# Reading a Binding Site: An Antibody Against an Actinomycetota Cyclase

## The target

The target is a cyclase from Actinomycetota; the sequence shown may be one domain of a longer protein.

Target sequence: MSTLLAIRHNVADFSVWRVSYDRAATIRATHGCTADSVFRSAEYPNDVFVTHEFPSHAQASAFVADPQLHKLMEVAGVASAPRFEIFDRA

The binder is an antibody Fv, a heavy-chain variable domain paired with a light-chain one. Residues are numbered sequentially along each chain as shown.

Starting design: VH: EVQLVQSGAEVKKPGESLKISCKGSGYTFTGSYIGWVRQMPGKGLEWMGIIYPYNSDTRYSPSFQGQVTISADKSISTAYLQWSSLKASDTAMYYCARLTVFTGSFGFWGQGTLVTVSS VL: DIVMTQSPDSLAVSLGERATINCKSSQSLRESGSIIVRLAWYQQKPGQPPKLLIYWASIKASGVPDRFSGSGSGTDFTLTISSLQAEDVAVYYCQQGMNEIITFGQGTKVEIK

Computed backbone of the complex, before any changes:
Amino acid sequence: MSTLLAIRHNVADFSVWRVSYDRAATIRATHGCTADSVFRSAEYPNDVFVTHEFPSHAQASAFVADPQLHKLMEVAGVASAPRFEIFDRA
Amino acid sequence: EVQLVQSGAEVKKPGESLKISCKGSGYTFTGSYIGWVRQMPGKGLEWMGIIYPYNSDTRYSPSFQGQVTISADKSISTAYLQWSSLKASDTAMYYCARLTVFTGSFGFWGQGTLVTVSS
Amino acid sequence: DIVMTQSPDSLAVSLGERATINCKSSQSLRESGSIIVRLAWYQQKPGQPPKLLIYWASIKASGVPDRFSGSGSGTDFTLTISSLQAEDVAVYYCQQGMNEIITFGQGTKVEIK
């Protein structure tokens, strides 16, 4: 059974944000993330949609709550309040 | 080290204009919103508005819309709060604070600028 | 606008005892479908700017002592000081950040009994 964490927010500068996103790879791995994808809105390219897969809800929730992730995202140029949603694979 | 340094105390008369400043250092200034918060003597905190210095996107509290102007000059890492015509009721402490959009919280605050408006 | 109401307005607690401050919002601080609750707590000591204690209802900011904790979800939130110290005399504010609009509670003054 797998869990999808869906993340949506604006960024100020995608290239700057992508550096911080890539640096978060260790944090994703620590929480058991098995796949991640980054999408940009076709109409508004700084509107970013990100997916992460985890084996469980608990691991996805722990990733979202990790203060080390939050410190990294402070300098990433996130430009809107992020939306975090959790889904089960159907 | 993240710092927000505000301009010094002001003593003004009603009807005068005023522009106070908040200079950020120790972080990427354009990566965070700067908010302004009023605290009237003996009262609580009131959010006035925020600005995103990268593009000057500005949002005001409904209570302060049209009452003040919030602006930024990203080339010198400085945000501003401005009145075109001060009132005695504008007497207060004014704080700038860095809003981390990711967390939705003000993690760093300036020391405040006391504005006194009296006839 | 989301109204933030704190209780009590003031609180006197003996040194080493537990202090509990409540904050209630007029609307949920969790967007439907999202797992994030946008509630923060601040401490303001006399003559000083506010200091962030807690964000997302329960996550301690860096450097905040372990005696501070936050809890709650939806519309009802609590800040707890497990063992009050002299340096904890301050006014405490809750803050909501839904839809990039900020509202503070009216504040709770904590004093030593």

Structures and effects alike are computed by a prediction model, and no experiment confirms them.

## The site

The binder sits across one of the target's helices, a neighboring strand and the loops beside them. In the starting model, heavy-chain Phe102 packs among the target's His70, Met73, Val78, Pro82 and Phe84, while heavy-chain Arg98 forms a salt bridge with the target's Glu74. The light chain lines the strand from Arg83 to Ile86, mostly through CDR-L1.

Each step below tests one or more mutations on the running best, which at first is the starting design. Try to guess each answer before reading it.

## CDR-H3 and its light-chain neighbors

Step 1. Heavy-chain Thr103, in CDR-H3, only grazes the target's His70. Evaluate the effect of heavy-chain threonine 103 to leucine on the affinity of the binder for the target.

Prediction: no discernible effect on affinity, so the running best stays. Leu103 now packs against His70, but the modelled gain is nil, perhaps because Phe102 already covers that histidine.

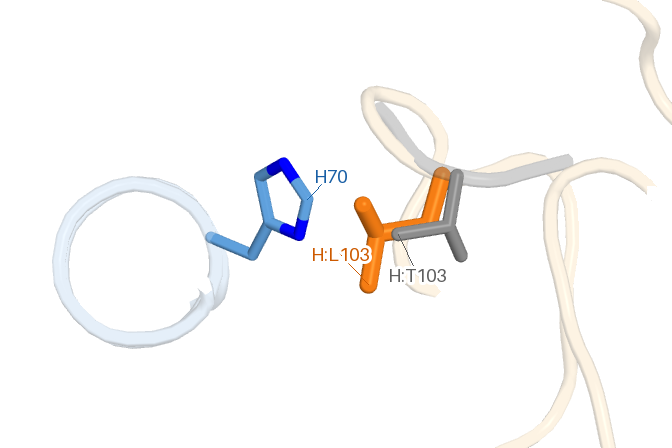
Close-up of heavy-chain threonine 103 to leucine, with the old side chain in gray, the new one in orange and the target's His70 in blue. In every panel, a dashed line is a polar contact in that particular model; only those that persist from model to model count as bonds in the text.

Step 2. Four mutations come together: heavy-chain arginine 98 to valine, and light-chain isoleucine 35 to threonine, tyrosine 55 to leucine and glutamate 100 to arginine. Arg98 holds the salt bridge with the target's Glu74. Ile35 packs on Val64, Phe84 and Ile86 and pairs backbone to backbone with Phe84. Tyr55 hydrogen-bonds to His70 and packs on it, and Glu100 lies loosely near Ala79, Ser80 and Ala81. After all four, how well does this binder bind?

Prediction: probably far less well than before, and the running best stays. The model finds no placement it trusts, so the new contacts can't be read. Losing a charge pair and greasy surface together is a plausible cause, but the step can't say which mutation matters most.

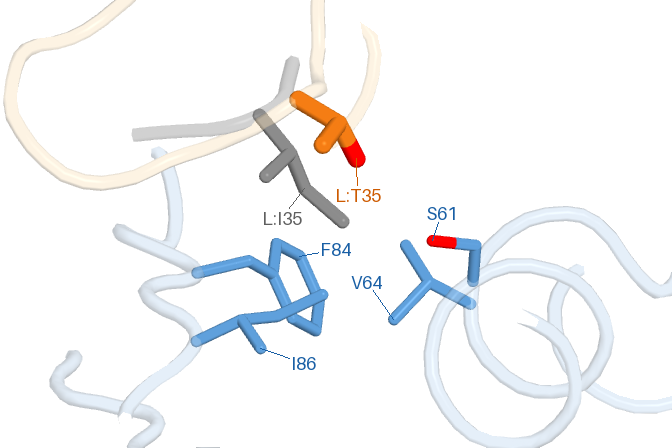
Close-up of light-chain isoleucine 35 to threonine, laid onto the earlier design's pose, with the target's Ser61, Val64, Phe84 and Ile86.

## The light chain along the strand

Step 3. Light-chain Ile36, in CDR-L1, packs on the target's Phe84. Would the light-chain isoleucine 36 to lysine variant bind the target less well than the running best?

Prediction: yes, far less well, and the mutation is dropped. No reliable placement emerges for the variant. The likely trouble is a charged side chain where a greasy one met an aromatic ring.

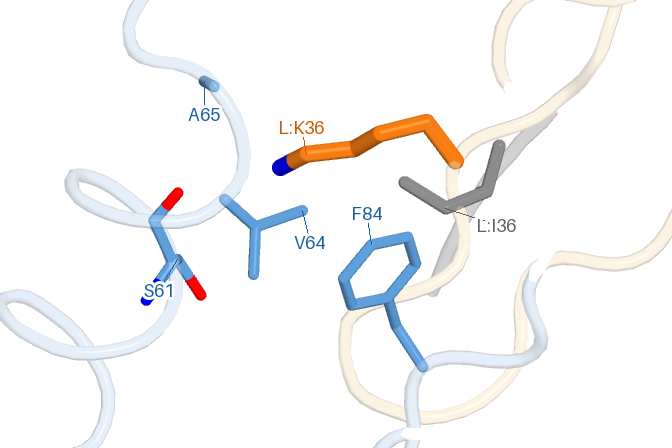
Close-up of light-chain isoleucine 36 to lysine, laid onto the earlier design's pose, with the target's Ser61, Val64, Ala65 and Phe84.

Step 4. Light-chain Glu100, in CDR-L3, has only loose contact with the target's Ala79, Ser80 and Ala81. Does light-chain glutamate 100 to glutamine cost us anything in binding to the target?

Prediction: no cost; binding holds at about the same level, and the running best stays. Gln100 touches the same three residues just as lightly, which suggests that the negative charge does little here.

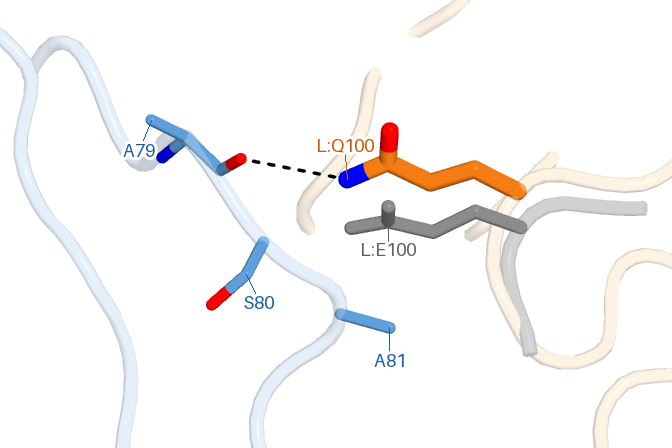
Close-up of light-chain glutamate 100 to glutamine, with the target's Ala79, Ser80 and Ala81.

Step 5. Light-chain Gly33, in CDR-L1, brushes the target's Arg83, Phe84 and Glu85. Is the light-chain glycine 33 to arginine variant worse at binding than the running best?

Prediction: no, they're comparable, and the running best stays. Arg33 packs on Glu85, its opposite in charge, but two neighboring contacts with Arg83 disappear: the Glu31 salt bridge and the Ser32 backbone hydrogen bond. Gains and losses may roughly cancel.

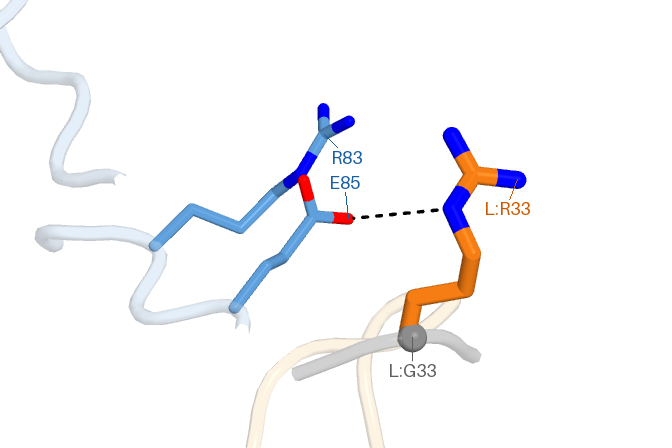
Close-up of light-chain glycine 33 to arginine, with the target's Arg83 and Glu85.

Step 6. Light-chain Glu100 is still the running best's residue, loosely placed by Ala79, Ser80 and Ala81. What does light-chain glutamate 100 to methionine do to the affinity of the binder for the target?

Prediction: no discernible effect on affinity; Glu100 stays. Met100 grazes only the target's Ala81. A greasy side chain seems to find no real partner at this spot.

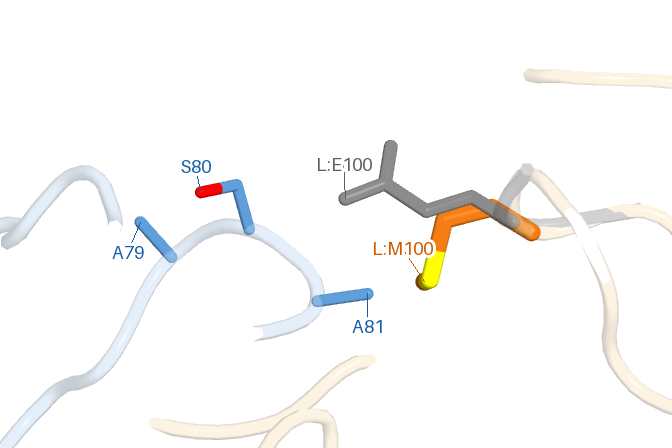
Close-up of light-chain glutamate 100 to methionine, with the target's Ala79, Ser80 and Ala81.

Step 7. Light-chain Ser34, in CDR-L1, packs on the target's Arg83, and its side chain hydrogen-bonds to the backbone of Phe84. After light-chain serine 34 to asparagine, how well does this binder bind?

Prediction: probably better than before, and Asn34 joins the running best. The listed contacts are the same as serine's, so they don't explain the gain. Asparagine's larger polar side chain may simply fill the spot better.

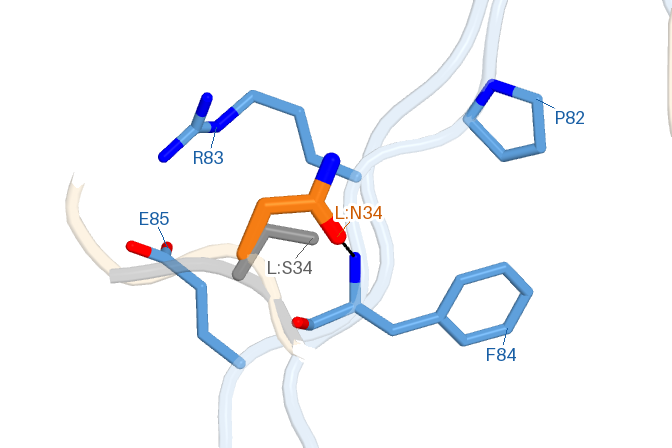
Close-up of light-chain serine 34 to asparagine, with the target's Pro82, Arg83, Phe84 and Glu85.

## Where CDR-H3 meets the light-chain loops

Step 8. Heavy-chain Gly104, late in CDR-H3, has no steady contact with the target. Would the heavy-chain glycine 104 to glutamine variant bind the target less well than the running best?

Prediction: no, about as well, and the running best keeps Gly104. Gln104 reaches the target's Ala81 and packs on it, but one contact with so small a residue may add little.

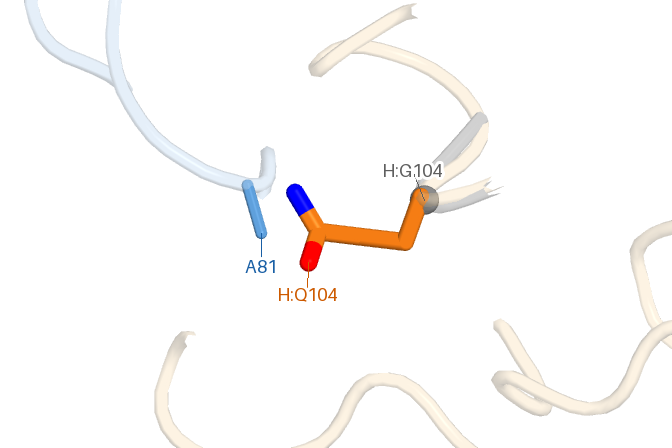
Close-up of heavy-chain glycine 104 to glutamine, with the target's Ala81.

Step 9. Light-chain Asn34 packs on the target's Arg83 and hydrogen-bonds through its side chain to the backbone of Phe84. Does light-chain asparagine 34 to valine cost us anything in binding to the target?

Prediction: yes, binding is lost, and Asn34 stays. Val34 still packs on Arg83, but it cannot make the side-chain hydrogen bond, and the nearby Ser32 backbone bond to Arg83 goes too. The lost polar contacts are the likely reason.

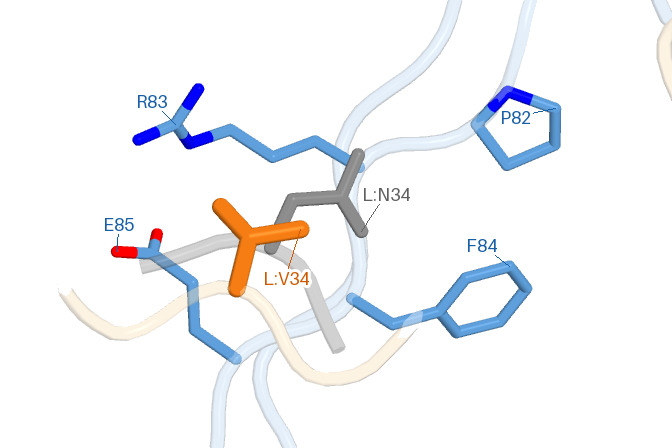
Close-up of light-chain asparagine 34 to valine, with the target's Pro82, Arg83, Phe84 and Glu85.

Step 10. Four light-chain mutations arrive together: asparagine 34 to aspartate, isoleucine 35 to valine, isoleucine 59 to asparagine and glutamate 100 to glycine. Asn34 and Ile35 make the strand contacts already described, Ile59 in CDR-L2 packs on the target's Ala65 and His70, and Glu100 now has no steady contact. Is this variant worse at binding than the running best?

Prediction: yes, far worse, and all four are dropped. Asp34 keeps asparagine's contacts, Val35 no longer packs on Val64, and Asn59 barely reaches Ala65 and His70. Thinner greasy packing may contribute, though the step doesn't separate the four.

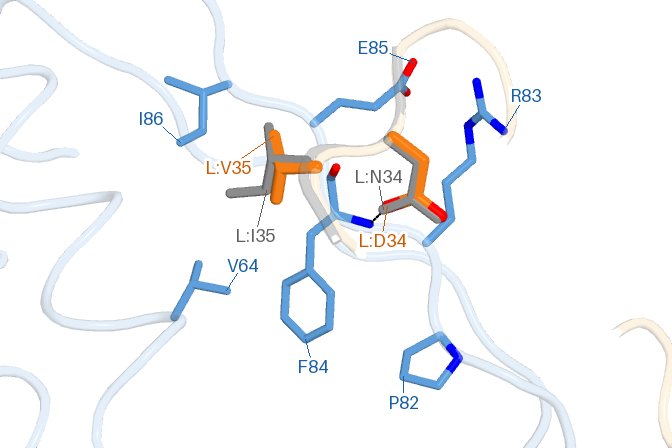
Close-up of light-chain isoleucine 35 to valine and asparagine 34 to aspartate, with the target's Val64, Pro82, Arg83, Phe84, Glu85 and Ile86.

Step 11. Light-chain Glu100 has no steady contact in the running best. Evaluate the effect of light-chain glutamate 100 to tyrosine on the affinity of the binder for the target.

Prediction: no discernible effect on affinity, so Glu100 stays. Tyr100's side chain gains a hydrogen bond to the backbone of the target's Ala81, yet the modelled binding doesn't move. The contacts don't show why.

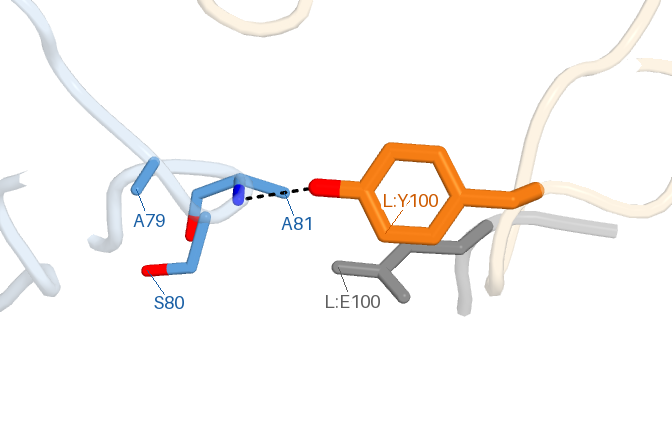
Close-up of light-chain glutamate 100 to tyrosine, with the target's Ala79, Ser80 and Ala81.

## CDR-L1 between helix and strand

Step 12. Light-chain Arg38, at the far end of CDR-L1, packs on the target's Ala81. After light-chain arginine 38 to valine, how well does this binder bind?

Prediction: probably about as well as before, and Arg38 stays. Val38 only skims Ala81, while on the heavy chain Ser32 gains a hydrogen bond to the backbone of Glu74 and Tyr52 packs on Ala12. Those gains may offset the shorter side chain's loss.

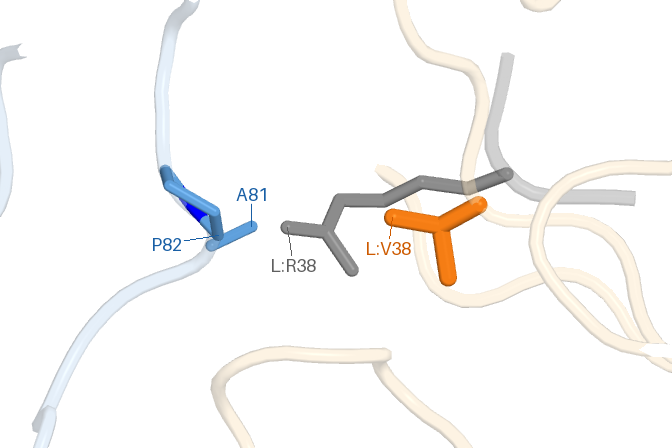
Close-up of light-chain arginine 38 to valine, with the target's Ala81 and Pro82.

Step 13. Light-chain Ile35 packs on the target's Val64, Phe84 and Ile86 and pairs through its backbone with that of Phe84. Would the light-chain isoleucine 35 to leucine variant bind the target less well than the running best?

Prediction: no, about as well, and the running best stays. Leu35 keeps every one of those contacts, as one might expect from a side chain of equal size and similar greasiness.

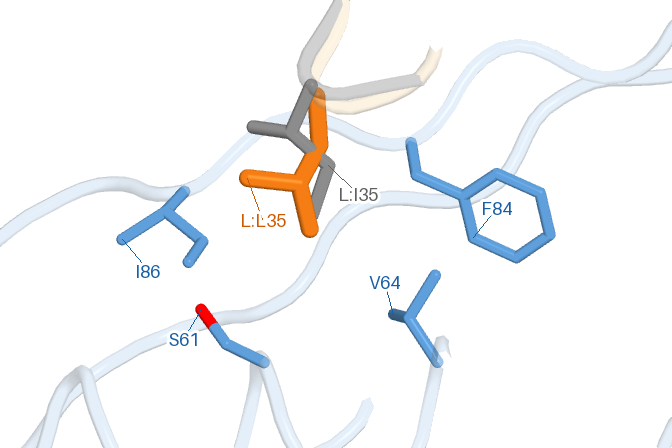
Close-up of light-chain isoleucine 35 to leucine, with the target's Ser61, Val64, Phe84 and Ile86.

Step 14. Light-chain Ile36 packs on the target's Phe84. Does light-chain isoleucine 36 to phenylalanine cost us anything in binding to the target?

Prediction: yes, a great deal of binding is lost, and Ile36 stays. Phe36 packs on the target's Val64 and Ala65 instead of Phe84. It is greasy too, so its bulk is the likelier problem.

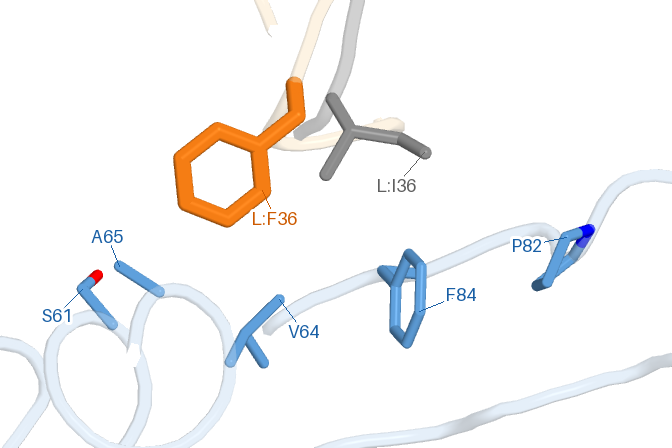
Close-up of light-chain isoleucine 36 to phenylalanine, with the target's Ser61, Val64, Ala65, Pro82 and Phe84.

## The middle of CDR-H3

Step 15. Heavy-chain Val101, in CDR-H3, packs on the target's Ala79 and Ser80. Is the heavy-chain valine 101 to methionine variant worse at binding than the running best?

Prediction: no, it's better, and Met101 joins the running best. Met101 packs on Val78 as well as Ala79 and Ser80. Elsewhere on the heavy chain, Ser32 bonds to the backbone of Glu74, Tyr52 packs on Ala12 and Tyr54 hydrogen-bonds to Asp13. The longer greasy side chain probably helps by covering more of the loop.

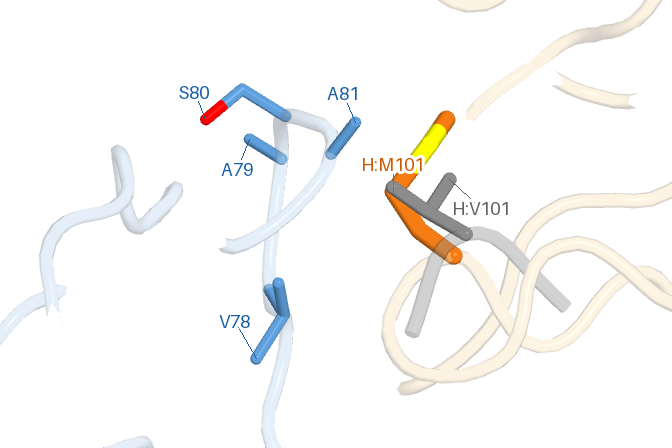
Close-up of heavy-chain valine 101 to methionine, with the target's Val78, Ala79, Ser80 and Ala81.

Step 16. Heavy-chain Thr100, next door, packs on the target's Glu74. What does heavy-chain threonine 100 to histidine do to the affinity of the binder for the target?

Prediction: affinity decreases, and Thr100 stays. His100 still packs on Glu74 and adds a side-chain hydrogen bond to the backbone of His70, while Arg98 also packs on Glu74. Nothing in these contacts explains the loss.

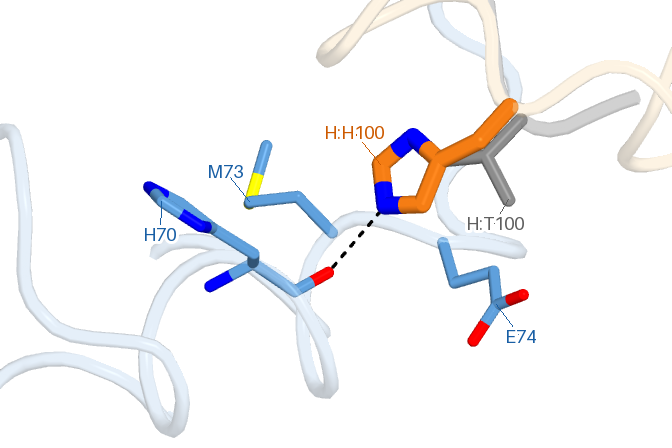
Close-up of heavy-chain threonine 100 to histidine, with the target's His70, Met73 and Glu74.

Step 17. Heavy-chain Met101 packs on the target's Val78, Ala79 and Ser80. After heavy-chain methionine 101 to serine, how well does this binder bind?

Prediction: probably less well than before, and Met101 stays. Ser101 lets go of Val78, and the heavy chain also loses Ser32's bond to Glu74 and Tyr54's contacts with Asp13. A small polar side chain likely covers too little of this loop.

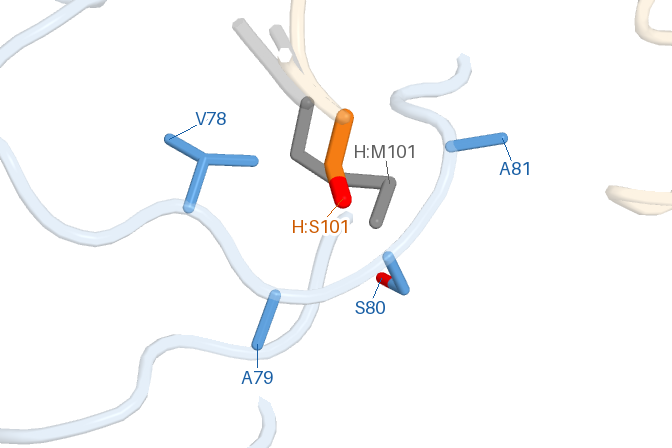
Close-up of heavy-chain methionine 101 to serine, with the target's Val78, Ala79, Ser80 and Ala81.

## CDR-H1 and CDR-H2 over the loops

Step 18. Four heavy-chain mutations come together: glycine 31 to leucine, tyrosine 54 to tryptophan, arginine 59 to tyrosine and glycine 104 to glutamine. Gly31 pairs backbone to backbone with the target's Gly77, Tyr54 hydrogen-bonds to Asp13 and packs on it, Arg59's side chain bonds to the backbone of Ala79, and Gly104 has no steady contact. Would this variant bind the target less well than the running best?

Prediction: no, it would bind better, and all four join the running best. Leu31 packs on Val16 and Gly77. Trp54 packs on Ala12 and Asp13 and hydrogen-bonds to the backbone of Ala12. Gln104 packs on Ala81, while Tyr59 has no steady contact and Ser32's bond to Glu74 is lost. Added greasy and aromatic surface may account for the gain, but the four are not separated.

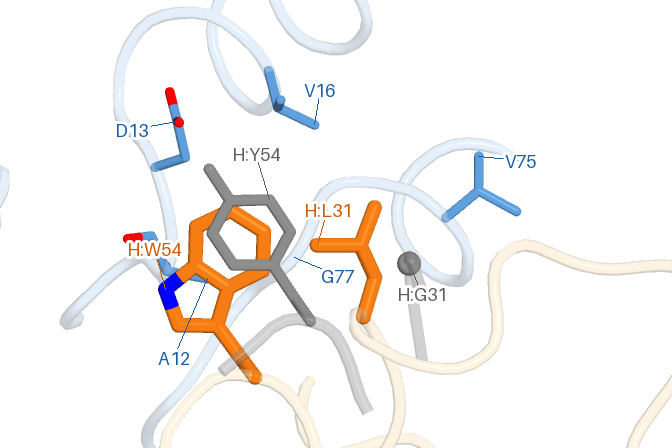
Close-up of heavy-chain glycine 31 to leucine and tyrosine 54 to tryptophan, with the target's Ala12, Asp13, Val16, Val75 and Gly77.

The running best after this step is the overall best, and it is predicted to bind far better than the starting design. It carries light-chain Asn34 and heavy-chain Met101, Leu31, Trp54, Tyr59 and Gln104.

Final design: VH: EVQLVQSGAEVKKPGESLKISCKGSGYTFTLSYIGWVRQMPGKGLEWMGIIYPWNSDTYYSPSFQGQVTISADKSISTAYLQWSSLKASDTAMYYCARLTMFTQSFGFWGQGTLVTVSS VL: DIVMTQSPDSLAVSLGERATINCKSSQSLRESGNIIVRLAWYQQKPGQPPKLLIYWASIKASGVPDRFSGSGSGTDFTLTISSLQAEDVAVYYCQQGMNEIITFGQGTKVEIK

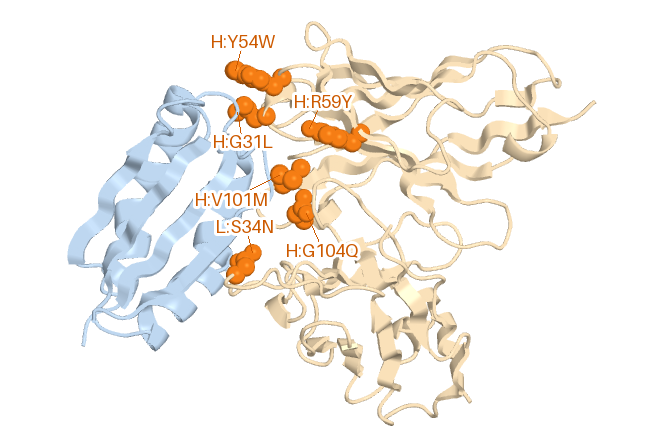
The whole final complex, with the target in pale blue, the binder in pale orange and the side chains that differ from the start as orange spheres.

## What this target wants from a binder

The predictions favor a light chain that fits closely against the strand. Position 36 wants isoleucine: lysine and the bulkier phenylalanine both fare far worse. Position 35 accepts isoleucine or leucine; threonine and valine appear only in losing groups, so their own cost is unknown. Position 34 favors asparagine over serine, and valine, which can't hydrogen-bond through its side chain, does worse.

On the heavy chain, position 101 favors a long, greasy side chain against the target's 78 to 81 loop: methionine beats both valine and serine. Position 100 is best left as threonine, since histidine loses ground. Arg98, facing Glu74, and Phe102, in its greasy pocket, look like sensible anchors, but Arg98 is replaced only within a group and Phe102 never. Leucine at 31 and tryptophan at 54 look promising over the outer loops, though their gain is shared with two other mutations.

Some positions appear forgiving. Light-chain 100 takes glutamine, methionine or tyrosine with no predicted change, and single mutations at light-chain 33 and 38 and heavy-chain 103 and 104 also leave binding about level. What the predictions advise against is charge or excess bulk at light-chain 36, a greasy residue at light-chain 34, and a small polar one at heavy-chain 101. A new contact alone is no guarantee of tighter predicted binding.